Interviewer: Which surface of the target does this binder cover?

Designer: A mostly helical surface of dephospho-CoA kinase from Selenomonadaceae, an enzyme of coenzyme A synthesis. The 94-residue minibinder lies across several helices and nearby loops, where nonpolar patches sit among charged side chains. The structures and outcomes here are all computed, not measured.

Interviewer: The target sequence is: MKRIGLTGGIACGKSTASAILRRFGAPIIDADAIAHRLMEPGGPLYEAYRAHFGAGVILPDGRLDRRRIGQIAFANPAEKRWLDAAAHPVIRAAMQQELAEAEAAGEPVAVLDIPLLFETGWQAHVDETWLIDVPEPLQLARLEKRNGYSREEALLRIAAQMPLAKKRQLADILIDNSGTEQDLAEKLRRLWQSQPGQAAADDGVGREAETAGSRKGRDSR

The starting binder is: SKERRAEEVALVFRRVLDKIPPDGRLPNSAFADVLEEALRVFISLSDDPDDPRDIEIRSLMRQAIAWYRENPDETISFQEIFEMSIFLLLLMMS

Modelled complex:
Amino acid sequence: MKRIGLTGGIACGKSTASAILRRFGAPIIDADAIAHRLMEPGGPLYEAYRAHFGAGVILPDGRLDRRRIGQIAFANPAEKRWLDAAAHPVIRAAMQQELAEAEAAGEPVAVLDIPLLFETGWQAHVDETWLIDVPEPLQLARLEKRNGYSREEALLRIAAQMPLAKKRQLADILIDNSGTEQDLAEKLRRLWQSQPGQAAADDGVGREAETAGSRKGRDSR
Amino acid sequence: SKERRAEEVALVFRRVLDKIPPDGRLPNSAFADVLEEALRVFISLSDDPDDPRDIEIRSLMRQAIAWYRENPDETISFQEIFEMSIFLLLLMMS
């Protein structure tokens, strides 16, 4: 099974791209949802962190105090290393289980949705990386207009990620999202139809239903 | 403003991250110097030095600096530098 790592800079539209690919029938493995699930009360990361740090990292409602854990990790790199060593095997195992389920279902391709793919080094665990990309001025404009941030707040949030220019150098495929959602969907359809076993993927937007079949993806790219 | 201060601190980390590859490492002593520069920028752009949040942030930064100074034979990765920079920015914006 081919593993695609999907990522994007802030406000580049990765969530939109993920939703479009899901409509095409792509199995989506959501790294953030997995990590969040593992840290819920009764989850393996919750229990490990509670056992290690004690009640001081538990909120009154019983959830992990992630801000307090972050403060500990910042001030004490030995604790940061312990946190990472505890988390990485558990998160990797949960992602591998979802990959194994997709493979057992006969899926020829799976998409790993990883917001911080390059920042966390997850590119080493996928076969191909796709970056949802926009020009930096448009990234800023989208944060200002769509999220209601001031220019200063928007610039800060962009600065909290690896520079988009560095991500472009690392990614295998760049997918421009400077146009409309329809433009993005058409680019993703062509790219998805070129993937193993996906030549007749249904996009769910009023097309006649087609039986799944093997054919070469063709476009005027 | 609080946002401008955080932006100027973020630029300290960005300059370092731009110079090393994603699989690169920095000596602990060199990263302690980065944190000291970030602390100087934070202090220089503080409006109220008695703000309890600013006191906490300075204390956390000084603890981190001390740790890297006391462990000079080790190195820090690109990923670790990036994660620390994000956490510090979130503290400043909270």
């Amino acid at each position: 099974m081919k593993r695609i790592g999907l990522t994007g800079g802030i406000a580049c539209g990765k969530s939109t791209a993920s939703a479009i690919l899901r409509r095409f029938g792509a199995p989506i493995i959501d790294a953030d949802a997995i990590a969040h699930r593992l840290m819920e009360p009764g989850g393996p990361l919750y229990e490990a962190y509670r056992a290690h740090f004690g009640a001081g990292v538990i909120l009154p409602d019983g959830r992990l105090d992630r801000r307090r854990i972050g403060q500990i990790a910042f001030a004490n790199p030995a604790e940061k290393r312990w946190l990472d060593a505890a988390a990485h095997p558990v998160i990797r195992a949960a992602m591998q289980q979802e990959l194994a389920e997709a493979e057992a279902a006969g899926e020829p391709v799976a998409v790993l949705d990883i917001p911080l793919l390059f920042e966390t080094g997850w590119q080493a665990h996928v076969d191909e990386t796709w970056l949802i990309d926009v020009p930096e001025p448009l990234q800023l404009a989208r944060l200002e207009k769509r999220n209601g941030y001031s220019r200063e707040e928007a610039l800060l949030r962009i600065a909290a990620q690896m520079p988009l220019a560095k991500k472009r150098q690392l990614a295998d495929i760049l997918i421009d999202n400077s146009g409309t959602e329809q433009d993005l969907a058409e680019k993703l359809r062509r790219l998805w139809q070129s993937q193993p076993g996906q030549a007749a993927a249904d996009d769910g937007v009023g097309r006649e239903a087609e039986t799944a079949g093997s054919r070469k993806g063709r476009d005027s790219r | 403003s609080k946002e401008r201060r955080a932006e100027e601190v973020a630029l300290v980390f960005r300059r370092v991250l731009d110079k090393i590859p994603p699989d690169g490492r920095l000596p602990n002593s060199a990263f302690a110097d980065v944190l000291e520069e970030a602390l100087r920028v934070f202090i220089s752009l503080s409006d109220d030095p008695d703000d309890p949040r600013d006191i906490e942030i300075r204390s956390l930064m000084r603890q981190a600096i001390a740790w890297y100074r006391e462990n000079p034979d080790e190195t820090i990765s690109f990923q670790e530098i990036f994660e620390m920079s994000i956490f510090l920015l979130l503290l400043m914006m909270s």

If I86Q is adopted in the binder, is it worth keeping?

Designer: Yes, predicted binding improves, and it carries forward. In helix 4, both isoleucine and glutamine rest against the target's Ala160, so the contacts don't explain the gain. An amide may suit the nearby backbone better.

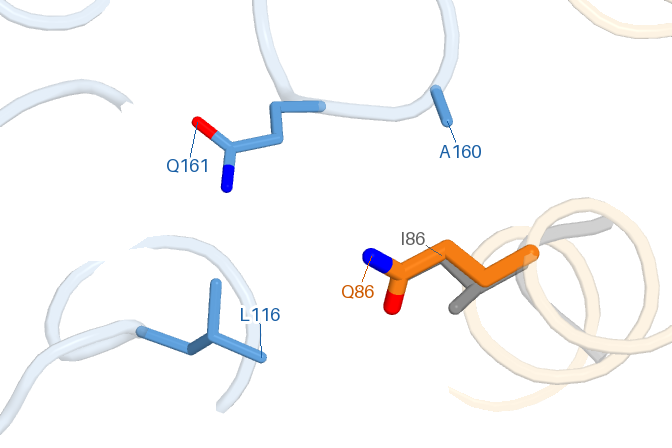
I86Q near target Leu116, Ala160 and Gln161, with the old side chain gray, the new one orange and target residues blue. Each close-up shows one of several predicted models, with close polar atoms joined by dashes; the text goes by what most predictions agree on, which may be fewer bonds.

Interviewer: Does A6S favour binding or disfavour it?

Designer: Neither, the prediction suggests, so alanine stays. Both small side chains lie against the target's Leu156 from helix 1.

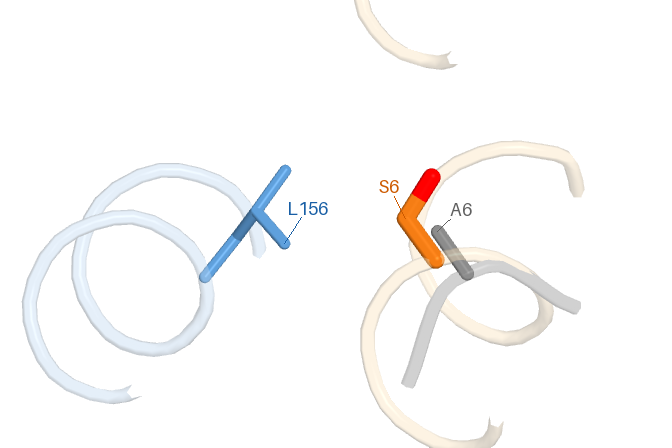
A6S beside target Leu156.

Interviewer: If we make E74D, do we lose affinity?

Designer: No, predicted affinity is kept. The shorter acid preserves this loop's salt bridge to the target's Arg81. With nothing gained, glutamate stays.

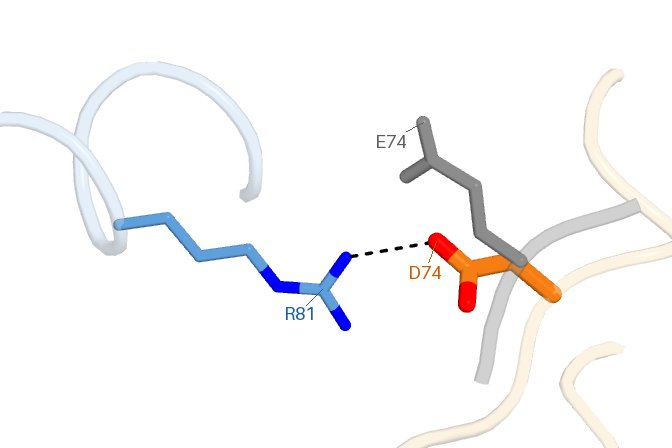
E74D beside target Arg81.

Interviewer: Would the binder bind better or worse after F87L?

Designer: Far better, as modelled, and this becomes the best design so far. In helix 4, phenylalanine meets the target's Gly70, Gln71 and Phe74, whereas leucine meets Ala73, Phe74 and Lys80. Helix 1 also gains contacts with target Ala159 and Pro163, though binder Phe82 loses some packing. The smaller side chain may let the whole binder settle more comfortably.

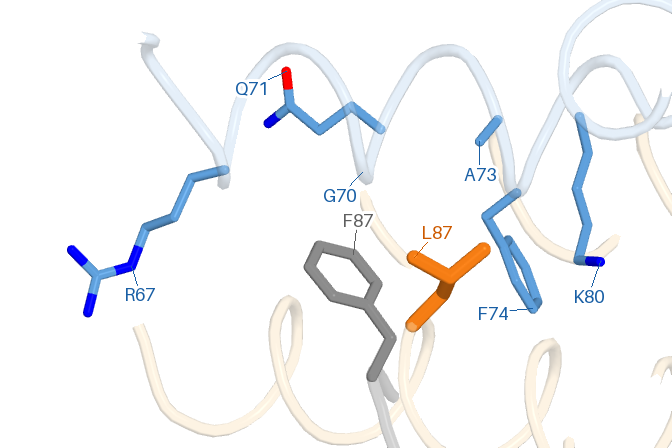
F87L among target Gly70, Gln71, Ala73, Phe74 and Lys80.

Interviewer: Would F78D be worth keeping?

Designer: No, predicted binding declines sharply. Phe78 in helix 4 leans on the target's Met162, while aspartate finds no steady partner. Binder Ile20 and Pro22 also lose their contacts with target Lys166 and Leu170, suggesting that this whole edge loosens.

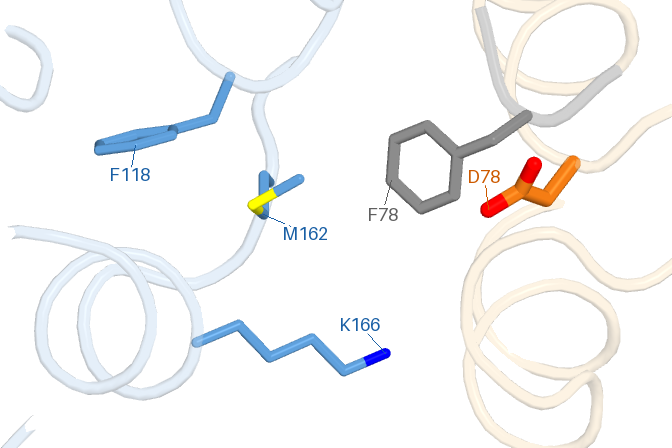
F78D near target Phe118, Met162 and Lys166.

Interviewer: Does F78M favour binding or disfavour it?

Designer: It disfavours it in the prediction, so phenylalanine stays. Methionine still reaches the target's Met162, but a flexible chain may fit there less snugly than a ring.

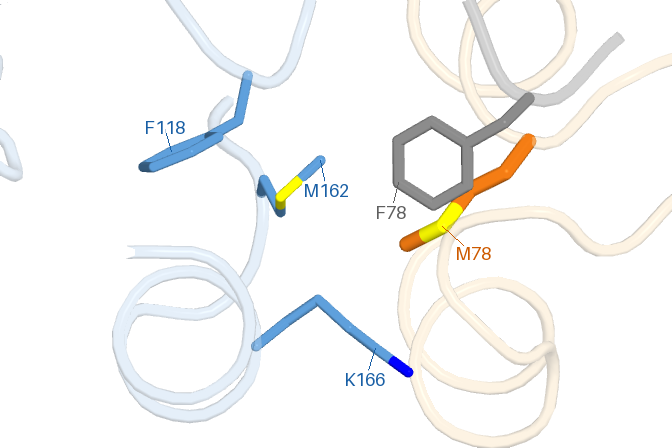
F78M near target Phe118, Met162 and Lys166.

Interviewer: If we make A6S now, with Leu87 in the binder, do we lose affinity?

Designer: Yes, predicted affinity falls. This time serine fails to hold alanine's contact with target Leu156, and binder Ser1 loses its hydrogen bond to target Glu152. Perhaps helix 1 now sits in a way that is less forgiving of a polar group.

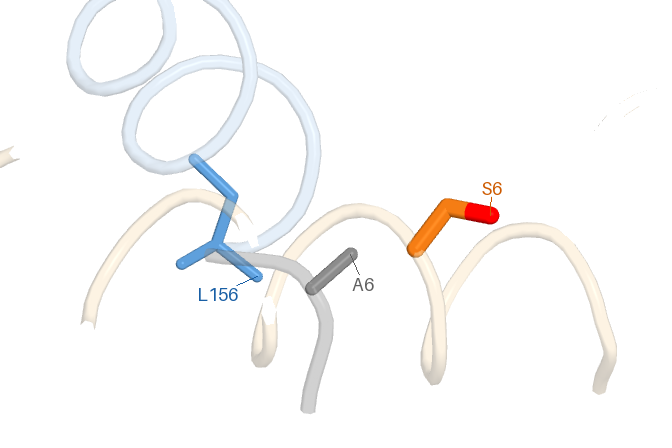
A6S beside target Leu156.

Interviewer: Is binding better or worse after M84D?

Designer: Far worse, as computed. Met84 in helix 4 nestles against the target's Phe74 and Lys80, which aspartate only grazes. A short, charged side chain probably sacrifices packing and is costly to place beside an aromatic ring, even with a lysine nearby.

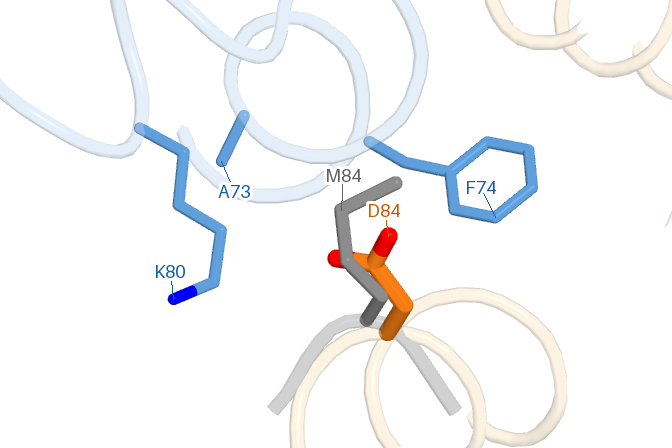
M84D near target Ala73, Phe74 and Lys80.

Interviewer: If E7L is adopted, does it earn its place?

Designer: Yes, predicted binding improves, and it joins I86Q and F87L in the best design so far. Both residues touch the target's Leu155 and Leu156 from helix 1, but leucine plausibly suits those greasy neighbours better than an acid does. Binder Glu3 also stops crowding the like-charged target Glu152, and binder Arg14 gains a hydrogen bond to the backbone of target Ile158.

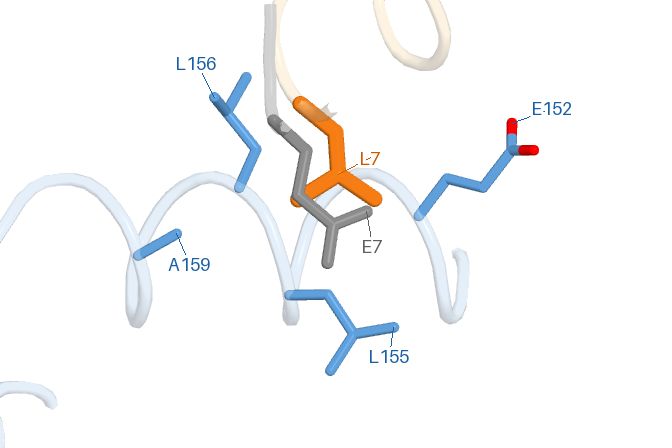
E7L among target Glu152, Leu155, Leu156 and Ala159.

Interviewer: Does L17S help binding or hinder it?

Designer: Neither, by the prediction, so leucine stays. This helix 1 position hydrogen-bonds to the target's Lys166 through its backbone, which serine does too.

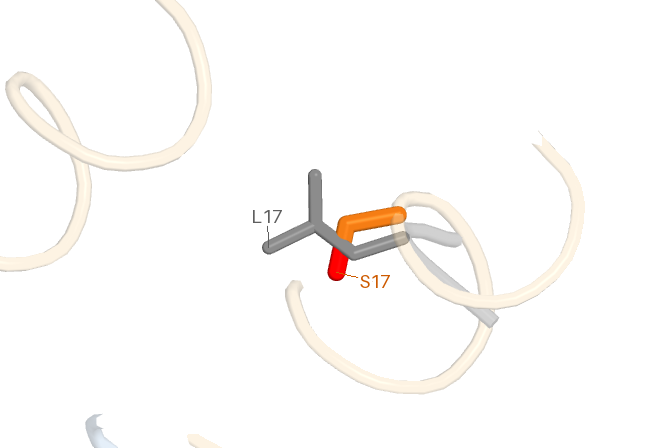
L17S, with no target residue close enough to be drawn.

Interviewer: If we make F78D with Leu7 now in the binder, do we lose affinity?

Designer: No, predicted affinity is about the same, though the change isn't adopted. Aspartate again gives up target Met162, and binder Pro22 again loses target Leu170. This time binder Ile20 keeps its hydrogen bond to target Lys166. A better anchored helix 1 may compensate, but that is an inference.

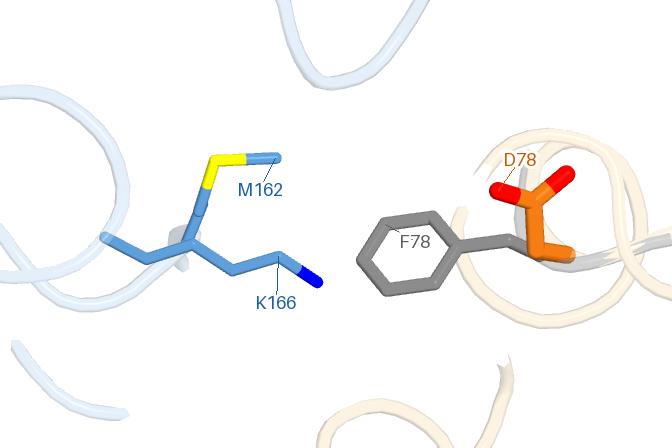
F78D near target Met162 and Lys166.

Interviewer: Would the binder do better or worse with L11A?

Designer: Worse, in the prediction. Leu11 in helix 1 only brushes the target's Ala159, and alanine has no lasting contact. So light a touch hardly explains the loss; leucine may also support the binder's own packing.

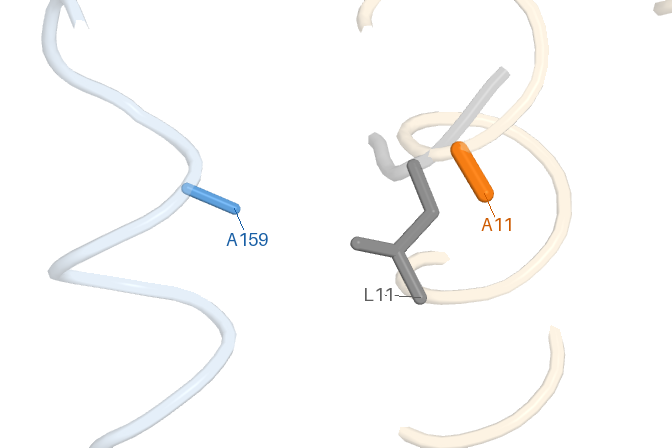
L11A near target Ala159.

Interviewer: Would E74Q be worth adopting for binding?

Designer: Not especially; predicted binding barely changes. The salt bridge to the target's Arg81 becomes a hydrogen bond, so a neutral polar partner seems sufficient.

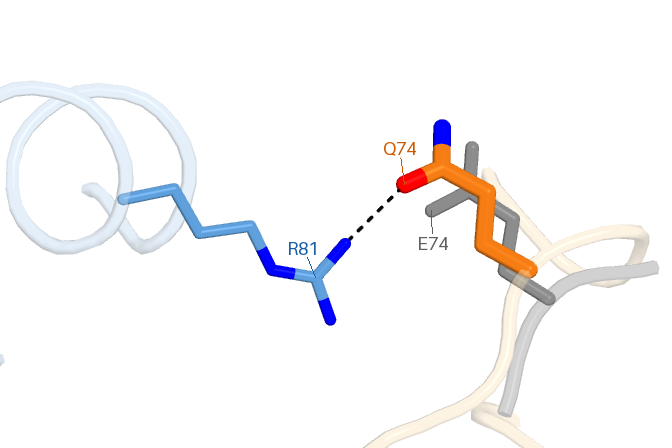
E74Q beside target Arg81.

Interviewer: Does E83D favour binding or disfavour it?

Designer: Neither, as modelled, and glutamate stays. Either acid in helix 4 forms a salt bridge with the target's Lys80 while sitting near the target's Asp84, so attraction and likely repulsion both persist.

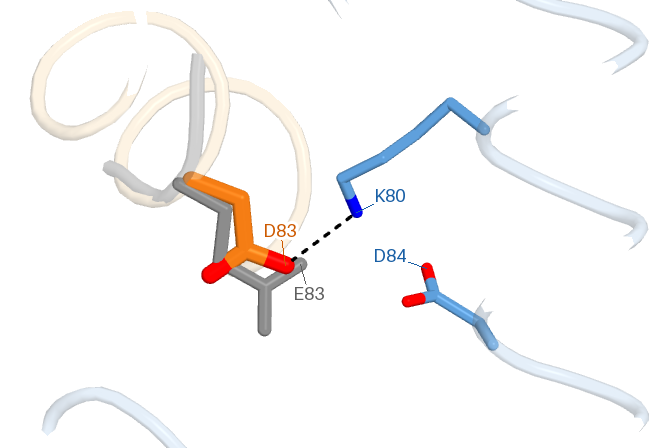
E83D near target Lys80 and Asp84.

Interviewer: Does L91T cost us affinity?

Designer: No, affinity is expected to hold, without improving, so leucine stays. From helix 4 it touches the target's Arg67, Gln71 and Phe74, while threonine keeps only Gln71. Binder Glu56 also loses its links to target Arg67 and Gln71. New packing by binder Leu87 and Ser94 may offset this.

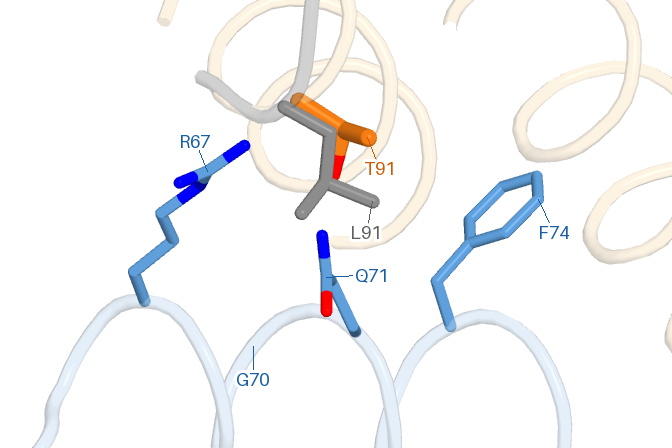
L91T among target Arg67, Gly70, Gln71 and Phe74.

Interviewer: Would the L60F variant bind better or worse?

Designer: Neither; it is predicted to be similar and isn't kept. In helix 3, phenylalanine retains leucine's contacts with the target's Gln71 and Ala75 and adds Phe74. However, binder Ala64 loses that same ring and binder Glu56 loses its polar contacts, so it looks like an even trade.

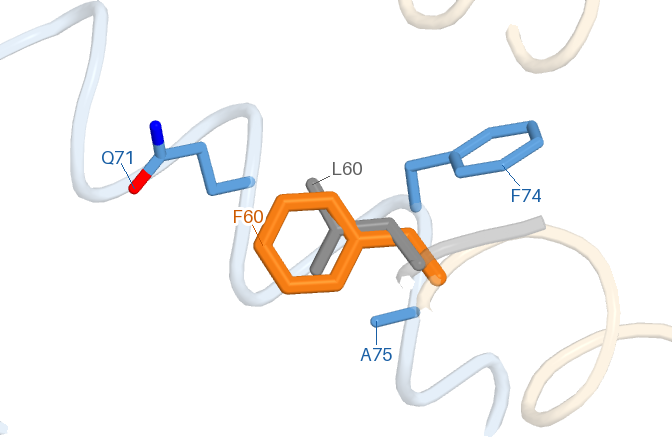
L60F near target Gln71, Phe74 and Ala75.

Interviewer: If F82R is adopted, is it worth keeping?

Designer: No, predicted binding declines. Phe82 in helix 4 fits against the target's Leu116, Glu119 and Gln161. Arginine touches only Glu119, without a salt bridge, and binder Phe78 loses target Met162. This site appears to prefer a broad nonpolar face to a positive charge.

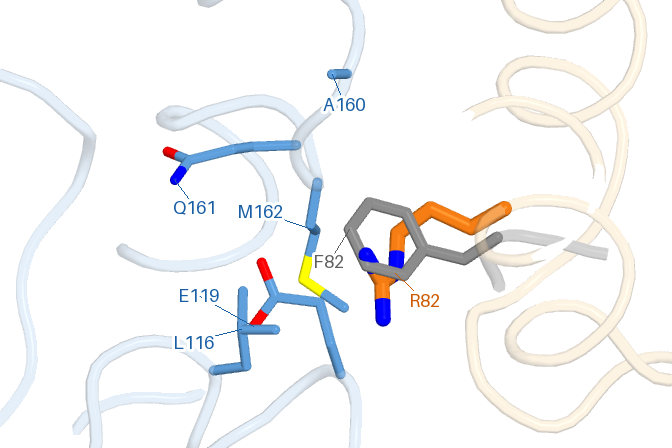
F82R among target Leu116, Glu119, Ala160, Gln161 and Met162.

Interviewer: Which variant is best overall?

Designer: The one combining E7L, I86Q and F87L. It is predicted to bind far better than the start, with a confidently modelled interface.

Its sequence is: SKERRALEVALVFRRVLDKIPPDGRLPNSAFADVLEEALRVFISLSDDPDDPRDIEIRSLMRQAIAWYRENPDETISFQEIFEMSQLLLLLMMS

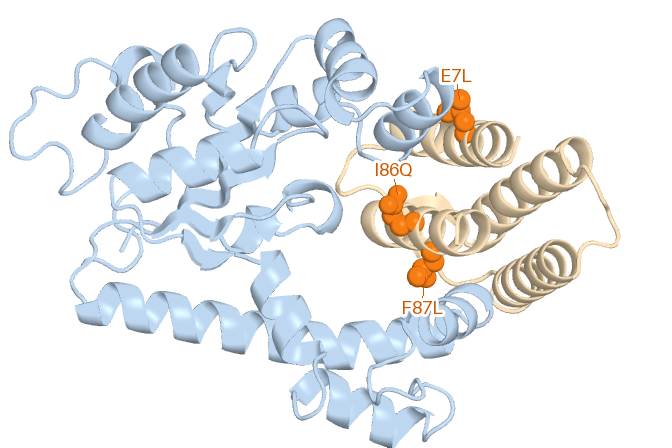
The whole final complex, with the target pale blue, the binder pale orange and the side chains changed by E7L, I86Q and F87L as orange spheres.

Interviewer: So what does this target want from a binder?

Designer: The predictions favour nonpolar packing in three places. Around the target's Phe74, they favour binder Met84 and leucine over phenylalanine at position 87. Along the target's Leu155 and Leu156, they favour binder Leu7 and Ala6, with Leu11 nearby. By the target loops bearing Leu116 and Met162, they favour binder Phe82 and Phe78, although the need for Phe78 depends on the rest of the design.

They also favour glutamine at binder position 86, which in the best design hydrogen-bonds to the backbone of target Ala160. Binder position 74 accepts either acid or glutamine, position 83 accepts either acid, and positions 17, 60 and 91 tolerate the changes tried.

They argue against acids at binder positions 7 and 84, arginine at 82 and alanine at 11. Replacing Phe78 or putting serine at position 6 is risky, since a change that is harmless in one design can lower predicted binding in a close relative.